The binder covers a patch of short strands and loops on a DUF4232 domain-containing protein from Amycolatopsis. This surface mixes aromatic and aliphatic side chains with glycines, prolines and polar groups, and the 63-residue minibinder meets it mainly through two helices. All structures and effects here are computed predictions, and real binding may differ.

Target sequence: MGGAKARTALAGVLTGAAVLAVTACENEQPQARQSRPPEINGVVTSAAPTATSMPPSSKVPQATTVPAPTTAEPDNGAPRRCTANELAVKLGAAAENSYGQFEIPLVFTNTGARACRLVGVPGVDLHGPADPNGPVYSLPRVDDGDKDTLAAPGASSTAHLVVLPWTEGSEGSAGSGKWVPTQLVTTPPGQTIPLTVAWPNGISVLRQDMATHPGSSVHGLTVRA

Starting binder: GIDVDKLDEKEVIKLLRKYYKKDKDARALYQEFVGLISAGESKEEREEVINKSKELLKELKKR

Backbone model:
Amino acid sequence: MGGAKARTALAGVLTGAAVLAVTACENEQPQARQSRPPEINGVVTSAAPTATSMPPSSKVPQATTVPAPTTAEPDNGAPRRCTANELAVKLGAAAENSYGQFEIPLVFTNTGARACRLVGVPGVDLHGPADPNGPVYSLPRVDDGDKDTLAAPGASSTAHLVVLPWTEGSEGSAGSGKWVPTQLVTTPPGQTIPLTVAWPNGISVLRQDMATHPGSSVHGLTVRA
Amino acid sequence: GIDVDKLDEKEVIKLLRKYYKKDKDARALYQEFVGLISAGESKEEREEVINKSKELLKELKKR
């Protein structure tokens, strides 16, 4: 009755599935053990942090002798972007929308002496307690802000946070439960130096680290809204 | 009762939230729906989620 055909089909299944997946996964990921310090990694003597504090990202307090021209100034008459040192950031009042999300203004104020451009979508990382996905939740950016925003000294521009809170019964990525951030860390558009602000009292966030369309996001800067 | 096929977008979301604790598919559709809205995704994508939501809500009401 065709029992020989069944044997042939089964043989193919046994051979292919188990070995291939393990082999590919095994070799790539254990590279962290290479970084296990074989003490050579602690070759502190040769890489002694002699000048580590001098070239760091710390702002150089010596504006007296370093008029270093950067290529970031193409000089088509457009003002340069606001740097993080020229900005203060705060969160405005959270308001729940009709969909059950919180909308929270992220307000940037030019505290410097010059007008500068503040355009685009800031980066936003929420920091909080331990979670199966890690203590940091990075919000996806939605490119929907004004295209050209000039901030005079003292002027503000606002990015919009939309936050889907955790509610009882929710299931977050990797089984995350109720998670309440403690800080928001934001990187102004076009910048790498972040600014930090305290997270509003007790607003929880549903961890959707692996979702295609998470309910939490950061929107682009606008002059009025 | 309620004619689910006549519900608008906000009414569908509101009804999905009522089933949130009772049905995991309602939770998943609600979360996807608000995510699409937040991302500014097209009306075509939202229509697909609306239609799936309405079909589920009709089934849930039969219980």

Each variant carries one mutation and is compared with the incumbent, the best design up to that point.

## Variant 1: L36K

Q: L36, on the binder's second helix, rests against the target's H213. What does L36K do?

A: The mutation is predicted to be harmless, with no gain to displace the incumbent. K36 still lies against H213, the binder repositions, and its E41 gains a hydrogen bond to that histidine. Lysine's hydrocarbon stem can probably stand in for leucine.

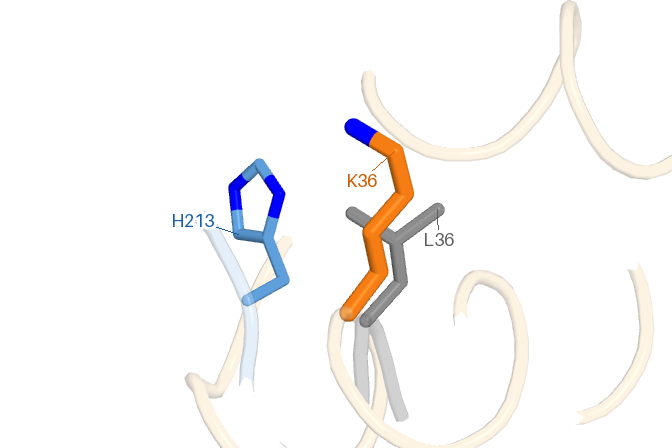
L36K beside the target's H213, with the old side chain in gray, the new one in orange and target residues in blue. Throughout, dashed lines are the polar contacts of just the one model drawn; the text counts only contacts that most of the models share.

## Variant 2: G35A

Q: The binder's G35, in the second helix, only grazes the target loop at H213, P214 and G215. How does G35A fare?

A: Predicted affinity falls, and the incumbent stays. The variant has no reliable placement on the target, so its contacts are unknown. The helix may pass too close to this loop to admit even a methyl group.

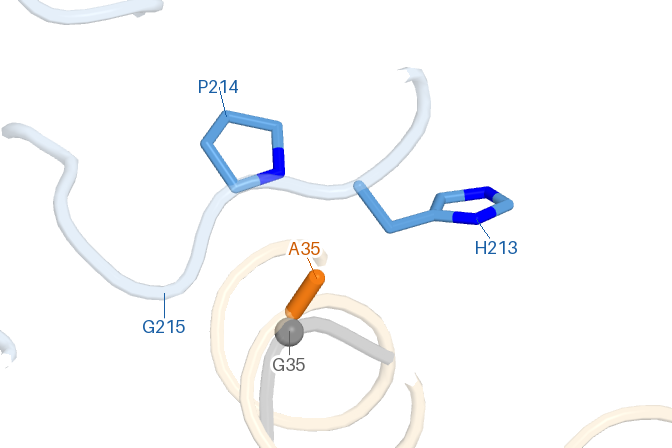
G35A laid onto the earlier design's pose, near the target's H213, P214 and G215.

## Variant 3: R17Y

Q: On the binder's first helix, R17 forms a salt bridge with the target's E96. What follows from R17Y?

A: This change is predicted to be harmful and is dropped. The position of the binder becomes uncertain. Tyrosine has neither arginine's positive charge nor its flexibility, so loss of the salt bridge is a likely cause.

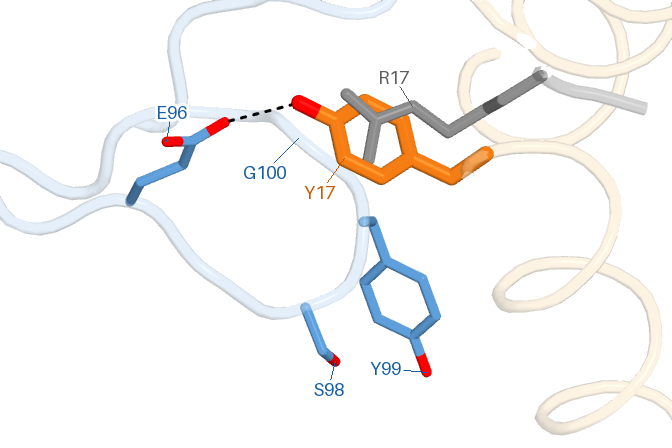
R17Y with the target's E96, S98, Y99 and G100.

## Variant 4: G35V

Q: G35V puts a branched, nonpolar side chain where the binder's glycine skims target residues H213 to G215. What is the effect?

A: Predicted affinity falls steeply, leaving the incumbent in place. No dependable binding arrangement emerges. Valine is bulkier than alanine and does more damage, which fits a shortage of room; it is also less suited to a helix.

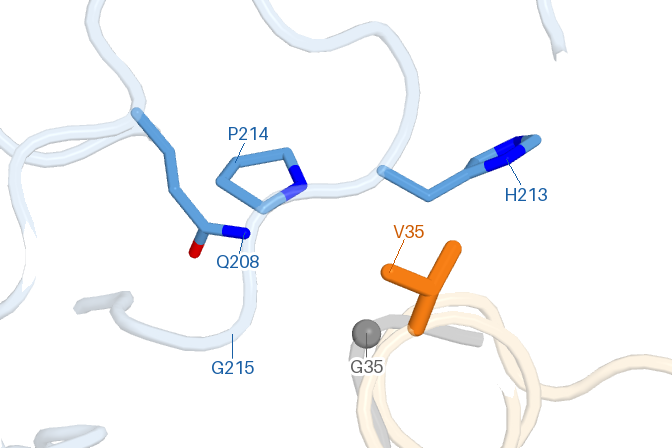
G35V near the target's Q208, H213, P214 and G215.

## Variant 5: K21N

Q: The binder's K21, in the first helix, lies along the target's E168 and forms a salt bridge with it. What happens with K21N?

A: The mutation is predicted to be harmful and is not kept. N21 only brushes E168 and G169. The binder's Y20 and R27 gain contact with the target's T167 and G169, respectively, but this apparently cannot make up for a shorter, uncharged side chain facing the glutamate.

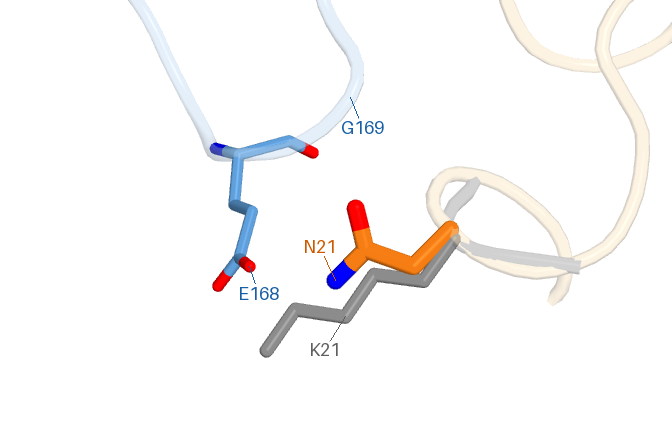
K21N near the target's E168 and G169, with the old binder laid onto the new pose.

## Variant 6: G35S

Q: G35S places a small polar side chain at the binder's light contact with the target's H213, P214 and G215. How does it compare?

A: Predicted affinity falls, so glycine remains. Again the binder cannot be placed with confidence. With alanine, valine and serine all losing ground, the problem seems to be having a side chain here at all, whatever its polarity.

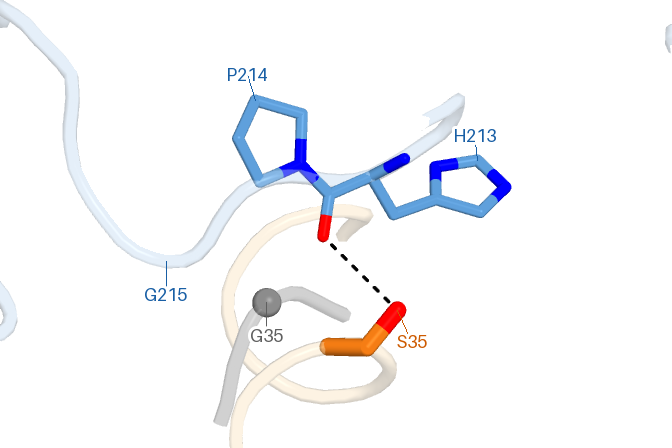
G35S beside the target's H213, P214 and G215.

## Variant 7: A39L

Q: A39, in the binder's second helix, makes only glancing contact with the target's V142. What does A39L bring?

A: Predicted affinity rises sharply, and this variant becomes the incumbent. L39 nestles against the target's P140 and H213, probably filling space that alanine leaves empty. The binder's E32 now touches and hydrogen-bonds to H213, and its R27 settles against the target's G169, while K21 loses its close packing with the target's E168.

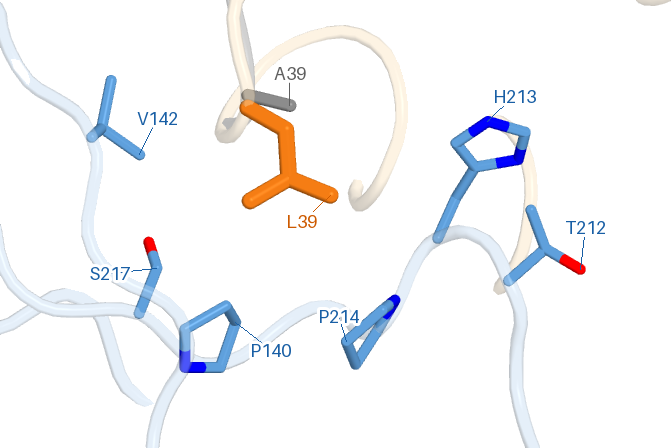
A39L among the target's P140, V142, T212, H213, P214 and S217.

## Variant 8: E41V

Q: In the loop after the binder's second helix, E41 leans on the target's H213. What is the result of E41V?

A: The change is predicted to be helpful and joins A39L in the incumbent. The binder adjusts its position, and V41 hardly reaches H213. A weaker contact does not explain the gain; shedding a charge or altering the loop's shape may contribute.

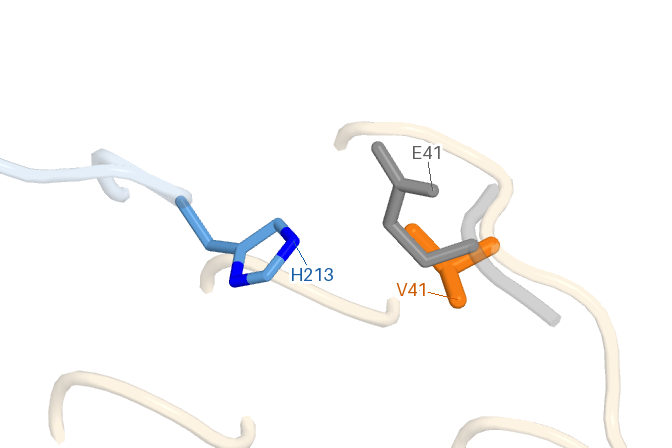
E41V next to the target's H213.

## Variant 9: Y30L

Q: The binder's Y30, on the second helix, hydrogen-bonds to the backbone of the target's Y99 and presses against L164. How does Y30L perform?

A: A large fall in predicted affinity rules it out. L30 makes no lasting contact with the target, and the binder moves. Its K10 leaves the target's Y99, while R17 and Y20 pick up Y99 and T167, respectively. Leucine lacks both the hydroxyl and the reach of tyrosine, and either loss could matter.

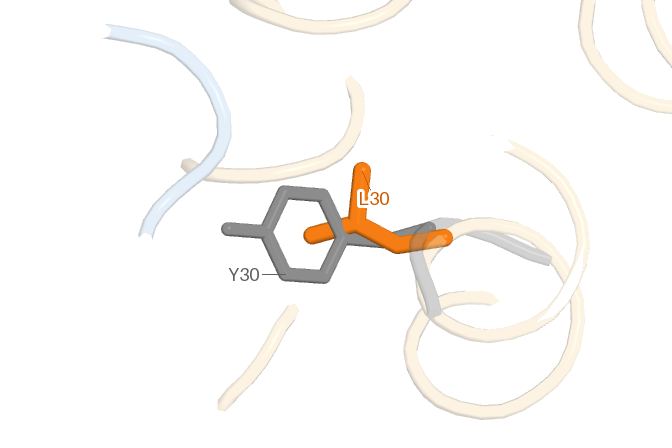
Y30L, with the old binder laid onto the new pose and no target residue close enough to be drawn.

## Variant 10: V34I

Q: In the incumbent, V34 of the second helix sits against the target's Y99 and L164. What does V34I do?

A: It is predicted to be harmful, and valine stays. I34 keeps Y99 but trades L164 for Q101. The binder shifts, and its S38 loses a backbone hydrogen bond to the target's H219. The extra carbon probably unsettles a site that valine already fills.

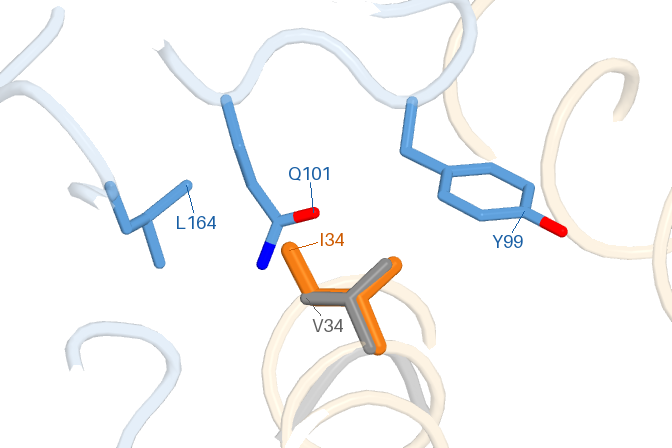
V34I with the target's Y99, Q101 and L164, the old binder laid onto the new pose.

## Variant 11: K10Q

Q: K10, on the binder's first helix, lies against the ring of the target's Y99. What comes of K10Q?

A: Predicted affinity holds about level, and the incumbent stands. Q10 keeps the Y99 contact and adds a hydrogen bond to the target's S98, while the binder shifts and its Y20 meets the target's T167. The new bond may merely replace one made with water.

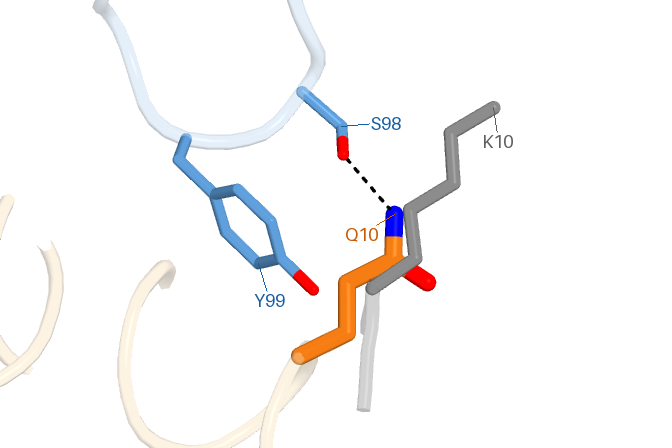
K10Q beside the target's S98 and Y99.

## Variant 12: L39F

Q: The binder's L39 is seated against the target's P140 and H213. How does the aromatic ring of L39F fare?

A: The swap is predicted to be harmless but is not adopted. F39 keeps both partners and also reaches the target's V142, P214 and S217. The binder moves, bringing its Y20, Q31 and V41 against T167, L164 and H213, respectively. However, its E32 loses hold of H213 and its S38 loses the backbone bond to H219, so gains and losses seem to cancel.

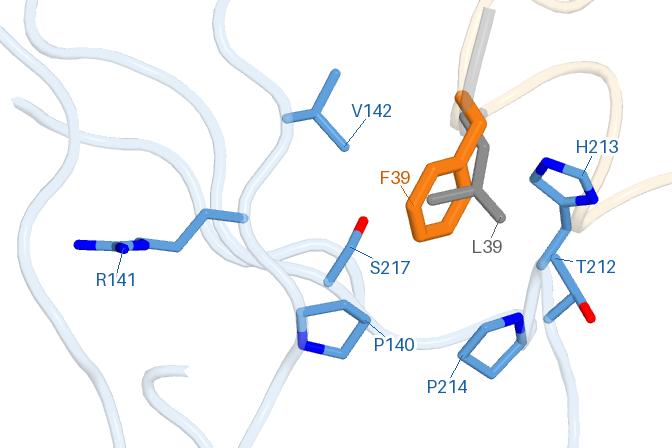
L39F among the target's P140, V142, H213, P214 and S217, with the old binder laid onto the new pose.

## Variant 13: L36M

Q: The binder's L36 still rests on the target's H213. What is the effect of L36M?

A: Predicted affinity rises, and M36 is carried forward with L39 and V41. It touches the same histidine, while the binder's S38 loses its backbone hydrogen bond to the target's H219, so the contacts alone do not account for the gain. Methionine may fit the ring better by combining lysine's flexibility with leucine's nonpolar character.

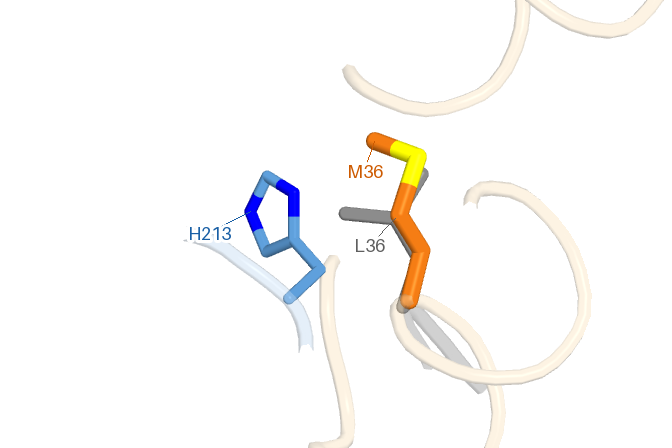
L36M against the target's H213.

## Variant 14: Q31E

Q: Q31, in the binder's second helix, contacts the target's L206. What happens when Q31E introduces a negative charge?

A: Little changes in predicted affinity, so the incumbent keeps glutamine. E31 touches both L206 and L164, and the binder's Y20 gains contact with the target's T167. The two side chains are similar in shape, which probably matters more here than charge.

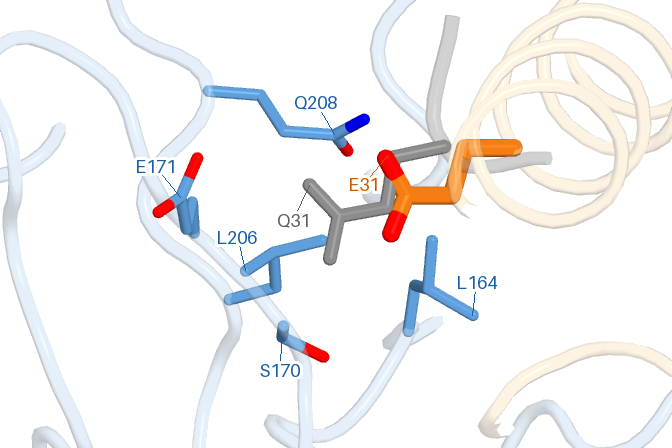
Q31E near the target's L164, S170, E171, L206 and Q208.

## Variant 15: E32D

Q: On the binder's second helix, E32 both hydrogen-bonds to the target's H213 and lies against it. How does the shorter side chain of E32D do?

A: It is predicted to be harmless, and the incumbent is unchanged. D32 keeps the hydrogen bond but gives up the packing, which suggests that the packing contributes little.

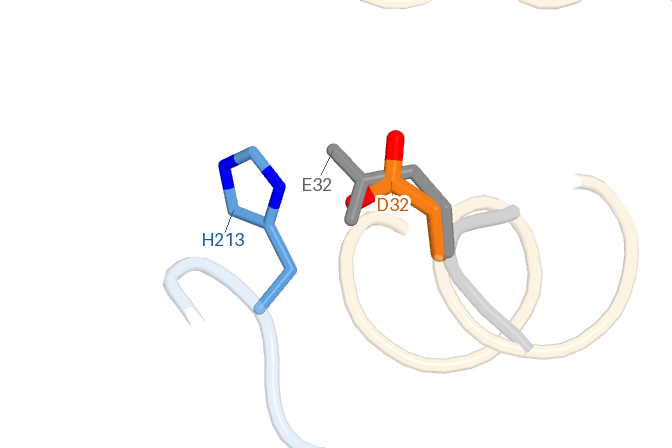
E32D beside the target's H213.

## Variant 16: K10E

Q: K10E reverses the charge of the binder residue that lies against the target's Y99. What follows?

A: Predicted affinity is essentially unchanged, and lysine is retained. E10 stays against Y99 and hydrogen-bonds to the target's S98, which the binder's K14 now also touches. Lysine, glutamine and glutamate all fare alike, so their hydrocarbon stems probably supply what this position needs.

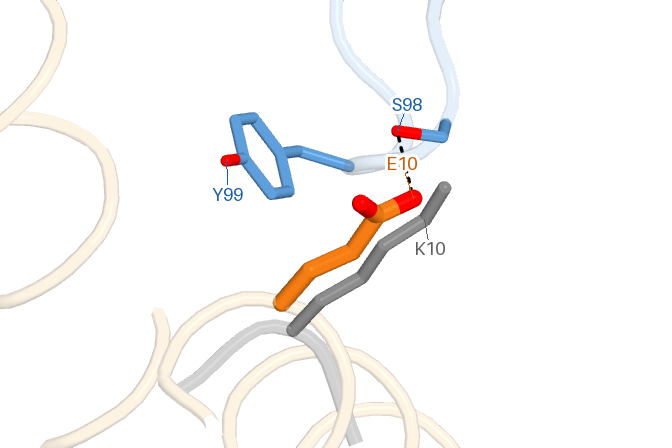
K10E with the target's S98 and Y99.

## What this target wants

The best design carries L36M, A39L and E41V, and its predicted affinity is far above that of the starting binder.

Final binder: GIDVDKLDEKEVIKLLRKYYKKDKDARALYQEFVGMISLGVSKEEREEVINKSKELLKELKKR

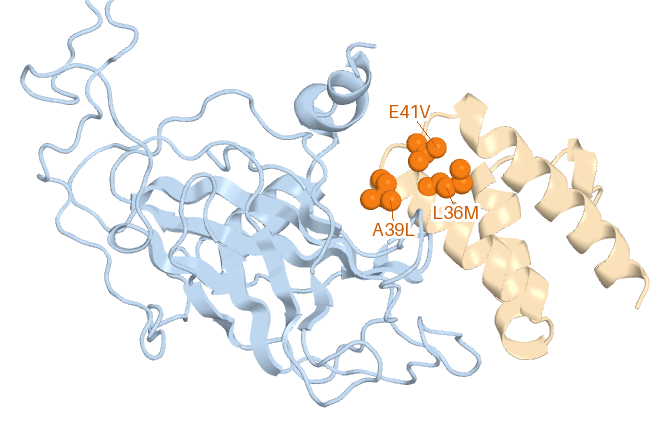
The whole final complex, with the target in pale blue, the binder in pale orange and the side chains that differ from the start as orange spheres.

The predictions favor a second helix that fits closely between the target's Y99 and its H213 loop. On the Y99 side, the binder does best with tyrosine at 30, bonding to the target backbone and touching L164, and with valine at 34. On the other side, the predictions favor glycine at 35, methionine at 36 and a large nonpolar residue at 39, either leucine or phenylalanine, against P140 and H213. Valine is preferred to glutamate at 41, for unclear reasons.

On the first helix, they favor long, positive side chains at 17 and 21, facing the target's E96 and E168. Binder positions 10, 31 and 32 tolerate the polar replacements tried. The binder's I13, Y20, R27, I37 and S38 also contact the target, but their importance is untested.

The changes to avoid, according to the predictions, are adding a side chain at 35, enlarging V34, and giving up Y30 or the charges at 17 and 21. Extra contacts alone do not reliably raise predicted affinity.